# Mutational analysis of a minibinder against a *Streptomyces* DUF6415 protein

The target is a DUF6415 family natural product biosynthesis protein from *Streptomyces celluloflavus*. The site comprises several helical segments and an adjoining loop.

Target sequence: MSSLAFLPRPDPAKQPVDVATVQRTIDQGRGLRDLPLTMDSLADLERLLRGHITLLLPHAHAATERLPHDSAARHVHISRTEAIERQAEQGLGEGTLSAHVQVAQLARDCQWLLERHQGTEALVRSG

Starting minibinder, 70 residues: MPRDARRELKRLFRRFRRRPPSLDEAFELIQRYDEAVESGEFGDRELEALFRELKPAVRVADRRERRRRR

A model of the two together, with the target as the first chain:
Amino acid sequence: MSSLAFLPRPDPAKQPVDVATVQRTIDQGRGLRDLPLTMDSLADLERLLRGHITLLLPHAHAATERLPHDSAARHVHISRTEAIERQAEQGLGEGTLSAHVQVAQLARDCQWLLERHQGTEALVRSG
Amino acid sequence: MPRDARRELKRLFRRFRRRPPSLDEAFELIQRYDEAVESGEFGDRELEALFRELKPAVRVADRRERRRRR
């Protein structure tokens, strides 16, 4: 009866992830810099990175659910994804310096999510 | 010279724990932090600790710049 799954839910963790595009955006936010960056450039990167984080978070949540219920790893994952969500909602701040810091942090957070997504896919395929 | 960069970055952040940086100093901290992250030679805990100090220092520098321009 449970295998009938007659209440199928849309699964955002099934959304495909274009790894190359996400990595390219990350690279632009981390080290491909023409300093000083303009506010327009920073705003564009912030939008793209937030979109990628929104795409990746359901994948990270699904991976967390596969971790043992009482494990320290599960608690660390939950804490980190919650911090990522909070950071993504903060915006660019009031000046160019704060905007640069925000974009760089979003790129770092996005990289963490992407690497965990890729690691989880490899594990699921081998298992 | 990864050890020199690590030591220099920690020295810069320690210098500004008690005195907020100027606009130019904050920009230098951001550049050095970005380079440290890109190098891949810093541990996650080190980067997280530096970021916790970077954010408020940058916020103060931005607020000073905004007040000067008004």

None of these binders has been made or assayed, and all structures and binding effects are computed. Each variant is built from and compared with the current lead, initially the starting design. Mutations always refer to the binder.

## 1. A36V and D44F

Ala36 in binder helix 2 has no stable target contact, and Asp44 in helix 3 only grazes target Arg108. Predicted affinity rises sharply, and this variant becomes the current lead. Val36 remains uninvolved, whereas Phe44 rests against target Arg80 and Ala83. Added nonpolar contact plausibly explains the gain, although neither mutation is examined alone.

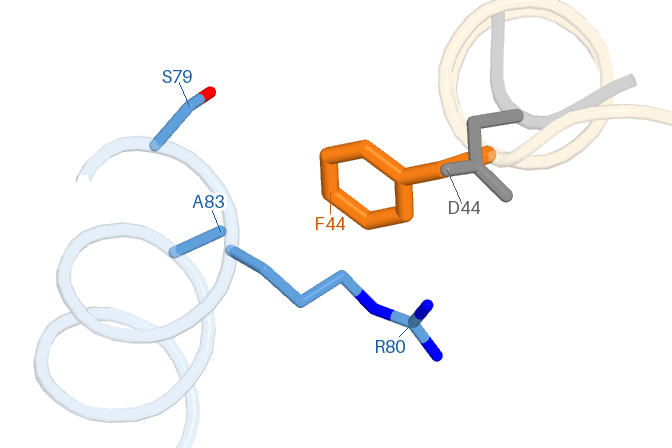
D44F with the old binder overlaid on the new pose: old side chain gray, new side chain orange, and target Ser79, Arg80 and Ala83 blue. Throughout, dashed lines are the polar contacts of just the one model drawn; the text goes by what most predictions agree on, which may be fewer bonds.

## 2. A26E and R59Y

Binder Ala26 (helix 2) and Arg59 (helix 3) lightly touch target Leu97 and Ser98, respectively. The pair is expected to reduce affinity greatly and is discarded. No reliable bound arrangement emerges. A carboxylate beside hydrophobic Leu97 may be costly, but the tyrosine could also contribute.

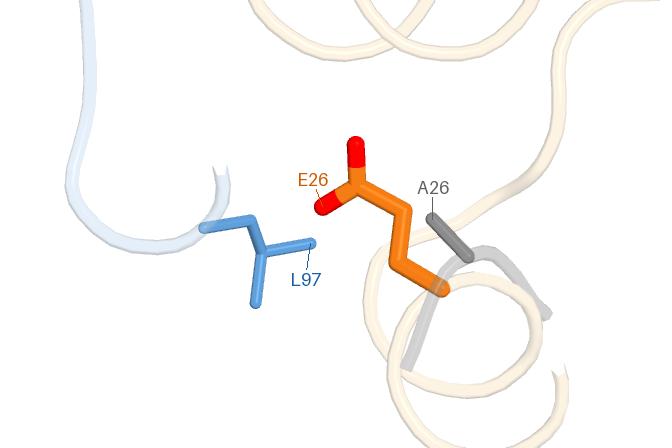
A26E near target Leu97, overlaid on the earlier design's pose.

## 3. F51L

Phe51 in binder helix 3 lies against target Gln87, Val101 and Gln105. The variant is predicted to bind more tightly and becomes the current lead. Leu51 retains only Gln105, while binder Lys55 gains contact with target Val101 and hydrogen bonds to Gln87 and Gln102. The smaller side chain probably makes room for the lysine.

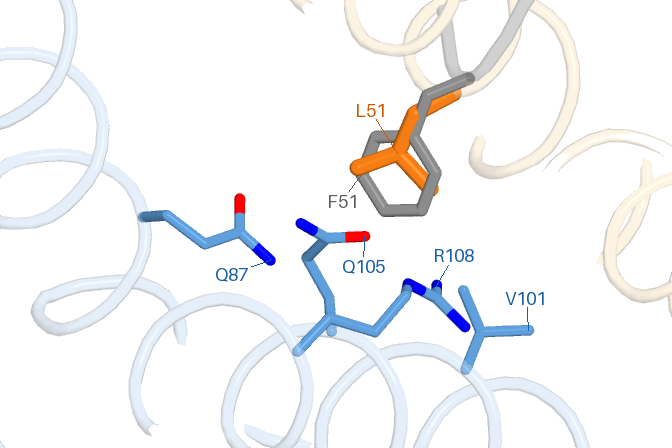
F51L with target Gln87, Val101, Gln105 and Arg108.

## 4. F44P and R59K

In helix 3, binder Phe44 contacts target Arg80, and binder Arg59 grazes Ser98. Predicted affinity falls steeply, so the lead stands. Both contacts persist, but binder Lys55 loses its hydrogen bond to target Gln87. Proline, which lacks a backbone NH, may disturb the helix, though its effect is not isolated.

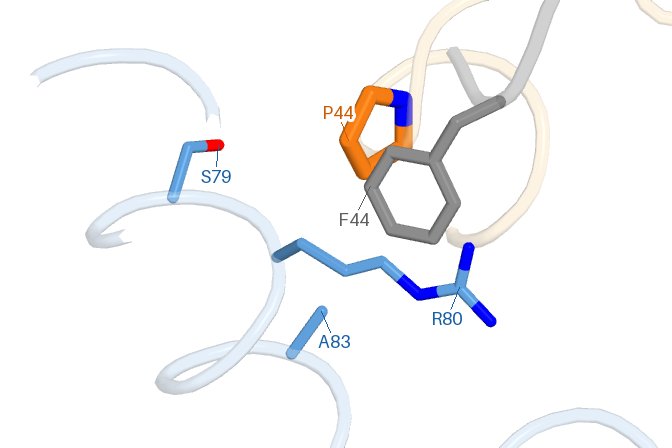
F44P with target Ser79, Arg80 and Ala83.

## 5. R52A and D62E

Binder Arg52 has no persistent partner. Further along helix 3, Asp62 touches target Gly95 and Leu97 and hydrogen-bonds to the Ser98 backbone and side chain. These mutations are expected to enhance affinity, and both are carried forward.

Ala52 is likewise unengaged. Glu62 sits against Gly95 and Ser98, keeps the hydrogen bonds and adds one to the Leu97 backbone, while binder Leu23 and Val58 lose packing against target Leu97 and Val101, respectively. Glutamate's longer reach may suit this loop-to-helix junction, although R52A could also help.

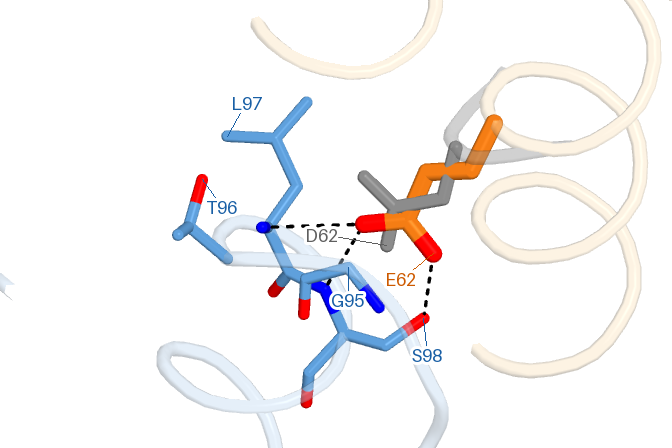
D62E with target Gly95, Thr96, Leu97 and Ser98.

## 6. K55E

From helix 3, binder Lys55 hydrogen-bonds to target Gln87, Gln90 and Gln102 and leans on Val101. The variant is expected to be a much weaker binder and is dropped. It cannot be placed on the target with confidence, probably because glutamate cannot donate hydrogen bonds to the glutamine carbonyls.

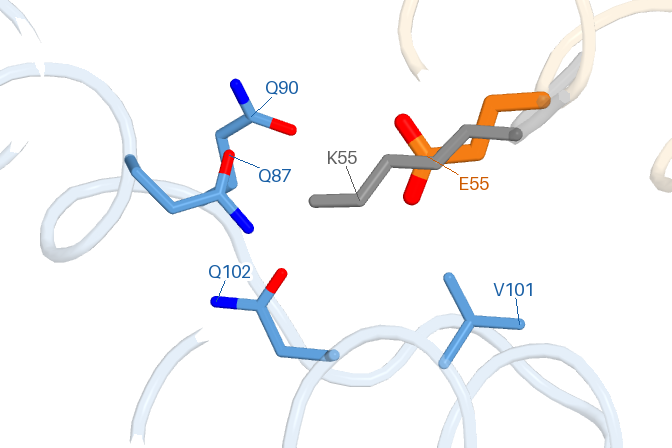
K55E overlaid on the earlier pose, with target Gln87, Gln90, Val101 and Gln102.

## 7. E62M

Binder Glu62 touches target Gly95 and hydrogen-bonds to Leu97 and Ser98. Predicted affinity falls sharply, and glutamate is retained. No dependable pose is found, suggesting that the target's backbone NH groups need a strong acceptor, which aspartate and glutamate supply and methionine does not.

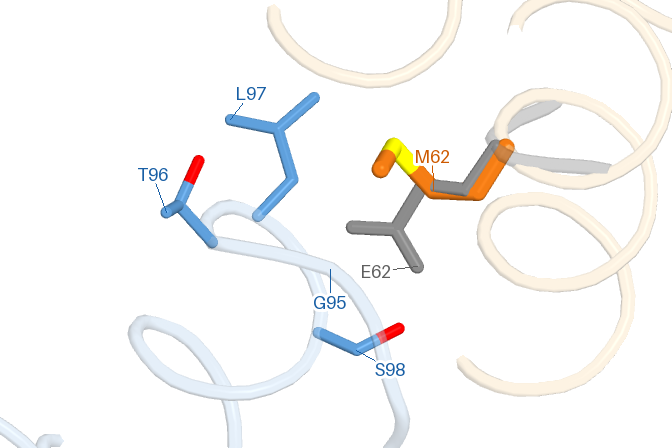
E62M overlaid on the earlier pose, with target Gly95 through Ser98.

## 8. R66L

Arg66, late in binder helix 3, forms a salt bridge with target Glu94. Predicted affinity is essentially unchanged, and the lead stays. Leu66 makes no lasting contact, while binder Glu62 gains a hydrogen bond to the target Thr96 backbone. The bridge may be worth little, or the new bond may offset its loss.

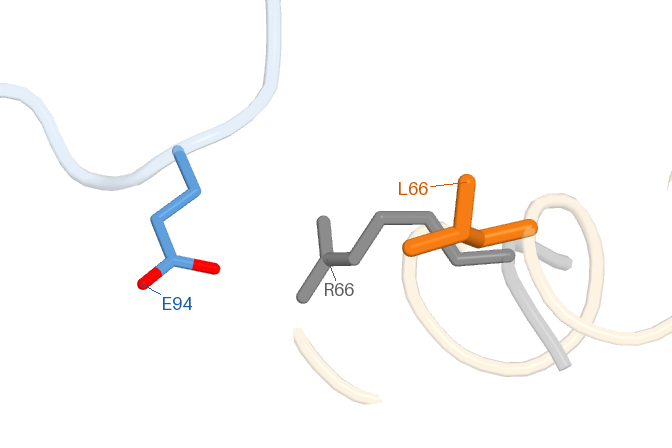
R66L with target Glu94.

## 9. E38Q

Glu38 in binder helix 2 pairs with target Arg30. The variant is predicted to bind about as tightly as the current lead and is not adopted. Neutral Gln38 has no steady partner, so this salt bridge appears dispensable, perhaps because water competes for the charges.

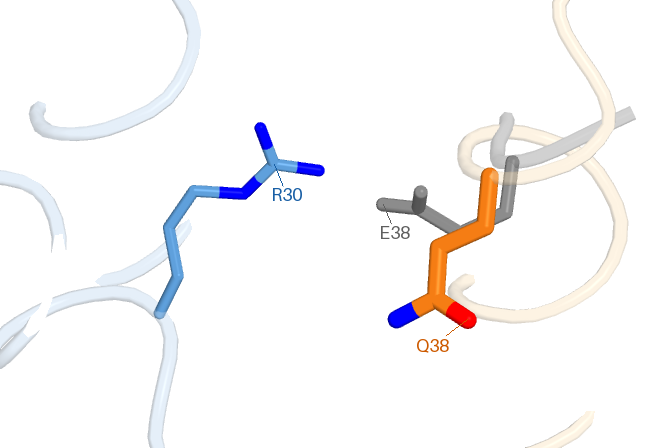
E38Q with target Arg30.

## 10. L51Y and L54F

Binder Leu51 and Leu54, in helix 3, contact target Gln105 and Val101, respectively. Together the mutations are expected to reduce affinity substantially, and neither is kept. Both rings touch Val101, Tyr51 retains Gln105, and binder Tyr33 reaches target Arg108. However, binder Lys55 loses its bond to target Gln87, and binder Val58 loses packing against Ser98. Crowding is a likely cause, consistent with the earlier preference for leucine over phenylalanine at 51.

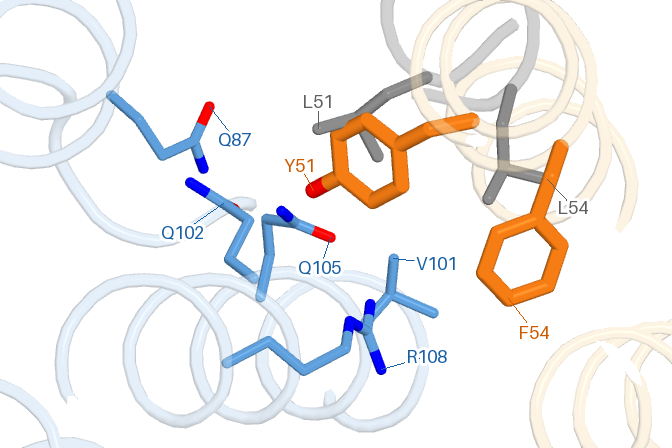
L51Y and L54F with target Gln87, Val101, Gln102, Gln105 and Arg108.

## 11. V37D

Val37 in binder helix 2 brushes target Arg108. The variant is predicted to bind more weakly and is set aside. Asp37 forms a salt bridge with Arg108, binder Asp34 meets target Arg33, and binder Glu38 switches its bridge from target Arg30 to Arg33. These contacts do not explain the decline; aspartate's low helix propensity might.

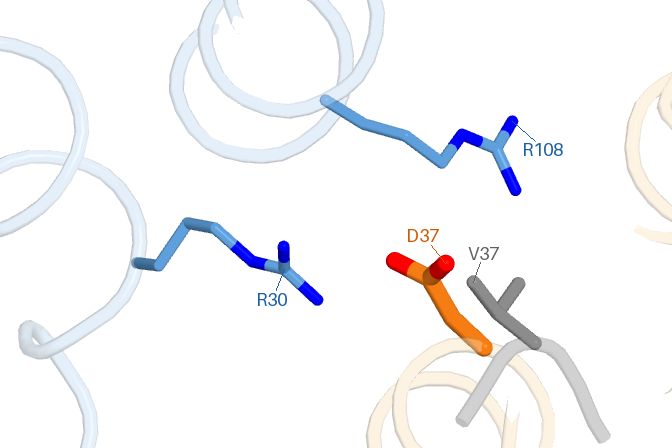
V37D with target Arg30 and Arg108.

## 12. Y33R and E48A

Binder Tyr33 (helix 2) skims target Gln105 and Arg108, while binder Glu48 (helix 3) forms a salt bridge with target Arg86. A far weaker binder is expected, so the lead is unchanged. The bound pose is uncertain. Repulsion near Arg108, altered binder packing or the missing bridge could each be responsible.

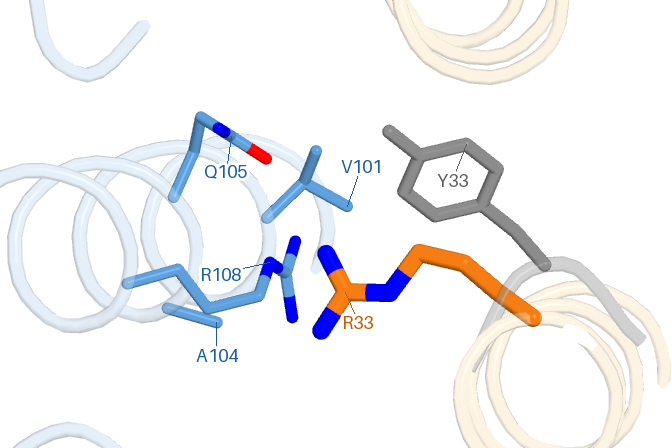
Y33R overlaid on the earlier pose, with target Val101, Ala104, Gln105 and Arg108.

## 13. I30L and L54Q

Ile30 in binder helix 2 covers target Leu97 and Val101, and binder Leu54 also meets Val101. Predicted affinity falls greatly, and both mutations are rejected. No well-defined complex results. Polar glutamine may suit this hydrophobic patch poorly, though altered branching at position 30 could matter too.

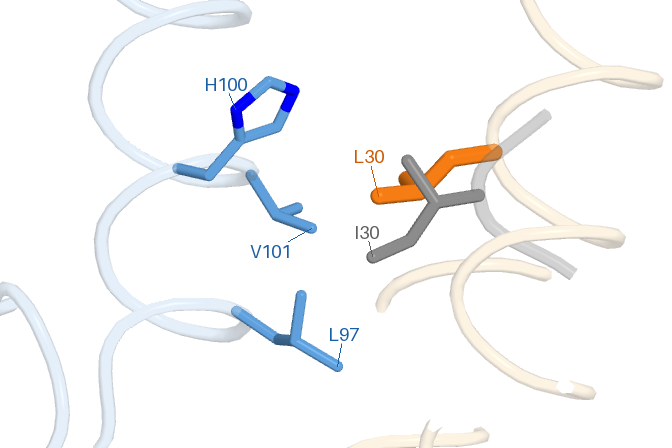
I30L overlaid on the earlier pose, with target Leu97, His100 and Val101.

## 14. V37Y and R45H

Binder Val37 only just reaches target Arg108, and Arg45 in binder helix 3 has no regular partner. Predicted affinity holds level, and the lead remains. Tyr37 lies against Arg108 and hydrogen-bonds to target Arg80, while His45 grazes target Ser79. Binder Glu38 and Glu62 gain links to target Arg108 and the Thr96 backbone, respectively. The added contacts bring no evident benefit.

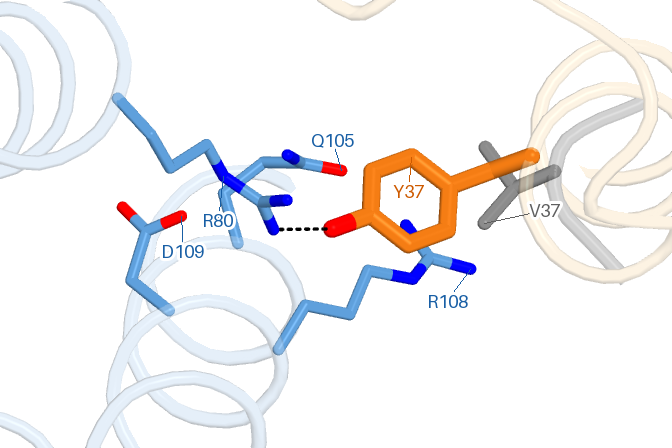
V37Y with target Arg80, Gln105, Arg108 and Asp109.

## 15. F27Y and L54F

Binder Phe27 (helix 2) marginally contacts target Leu97, and binder Leu54 rests on Val101. This variant is predicted to bind much more weakly and is not retained. Tyr27 grazes target His100, and Phe54 scarcely meets Val101. Binder Leu23 and Glu62 gain contacts with target Leu97 and Thr96, but binder Lys55 and Val58 lose theirs with Gln87 and Ser98. Variant 10 shares those losses and L54F, implicating bulk at 54 without isolating it.

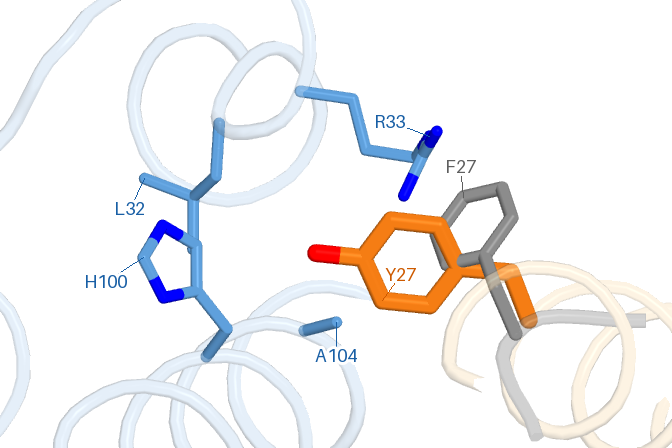
F27Y with target Leu32, Arg33, His100 and Ala104, the old binder overlaid on the new pose.

## 16. F27R and E48D

Binder Phe27 brushes target Leu97, and binder Glu48 pairs with target Arg86. Little change in affinity is expected, and neither mutation advances. Arg27 settles against Leu97, the shorter Asp48 hardly reaches Arg86, and binder Glu62 adds the bond to target Thr96. Either the salt bridge is minor or the gains compensate.

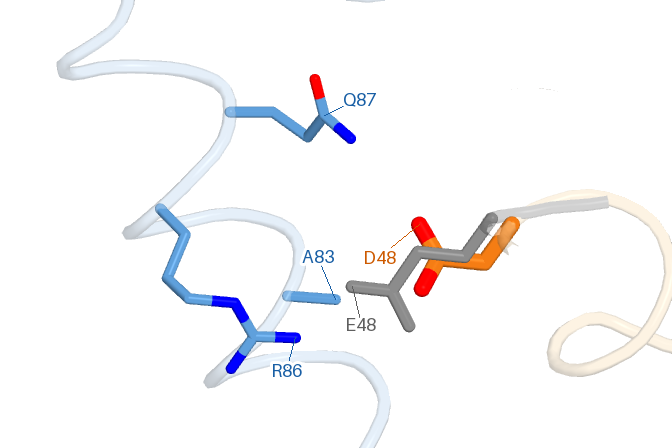
E48D with target Ala83, Arg86 and Gln87.

## 17. R59A

Arg59 in binder helix 3 makes glancing contact with target Ser98. Predicted affinity stays about the same, so the current lead is kept. Ala59 still grazes Ser98; binder Glu62 gains the bond to target Thr96, and binder Glu38 loses its bridge to Arg30. The long side chain at 59 seems to contribute little.

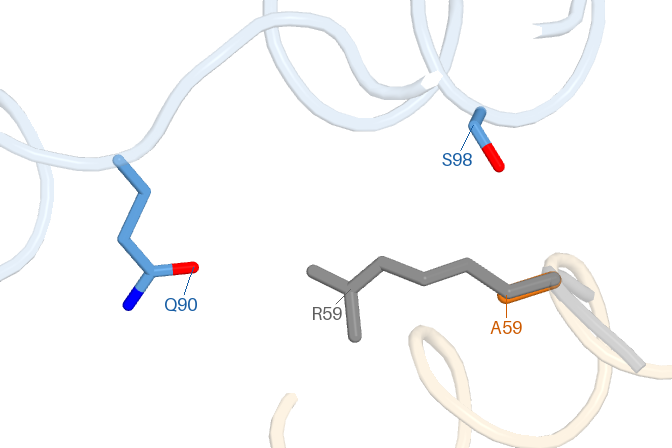
R59A with target Gln90 and Ser98.

## Final design and target preferences

The best design is variant 5, which carries A36V, D44F, F51L, R52A and D62E and is predicted to bind far more tightly than the starting minibinder.

Final sequence: MPRDARRELKRLFRRFRRRPPSLDEAFELIQRYDEVVESGEFGFRELEALLAELKPAVRVAERRERRRRR

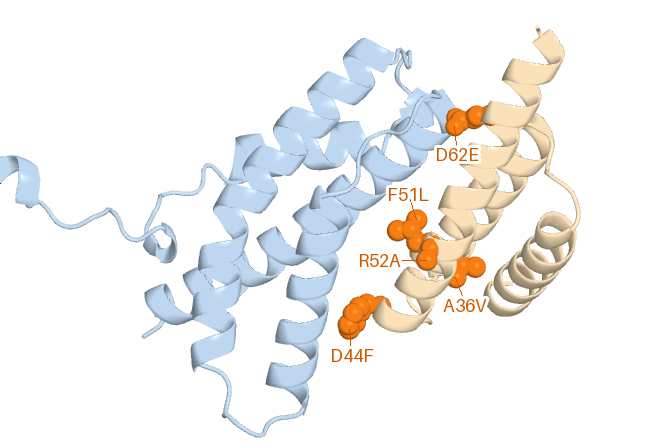
The final complex, with the target pale blue, the binder pale orange and side chains that differ from the start as orange spheres.

The predictions favor polar anchors on binder helix 3: lysine at 55, donating hydrogen bonds to target Gln87, Gln90 and Gln102, and a carboxylate at 62, probably best as glutamate, accepting them from target Leu97 and Ser98. Aliphatic binder residues at 30, 54 and 58 cover the target's Leu97 and Val101 patch. Leucine at 51 appears to leave room for Lys55, and phenylalanine at 44 extends the interface over target Ser79, Arg80 and Ala83.

The salt bridges from binder positions 38 and 66, and the arginine at 59, each appear dispensable. The predictions disfavor glutamate at 55, methionine at 62, aspartate at 37 and aromatic bulk at 51. Paired mutations suggest, less certainly, avoiding proline at 44, aromatic or polar residues at 54, and charges at 26 or 33.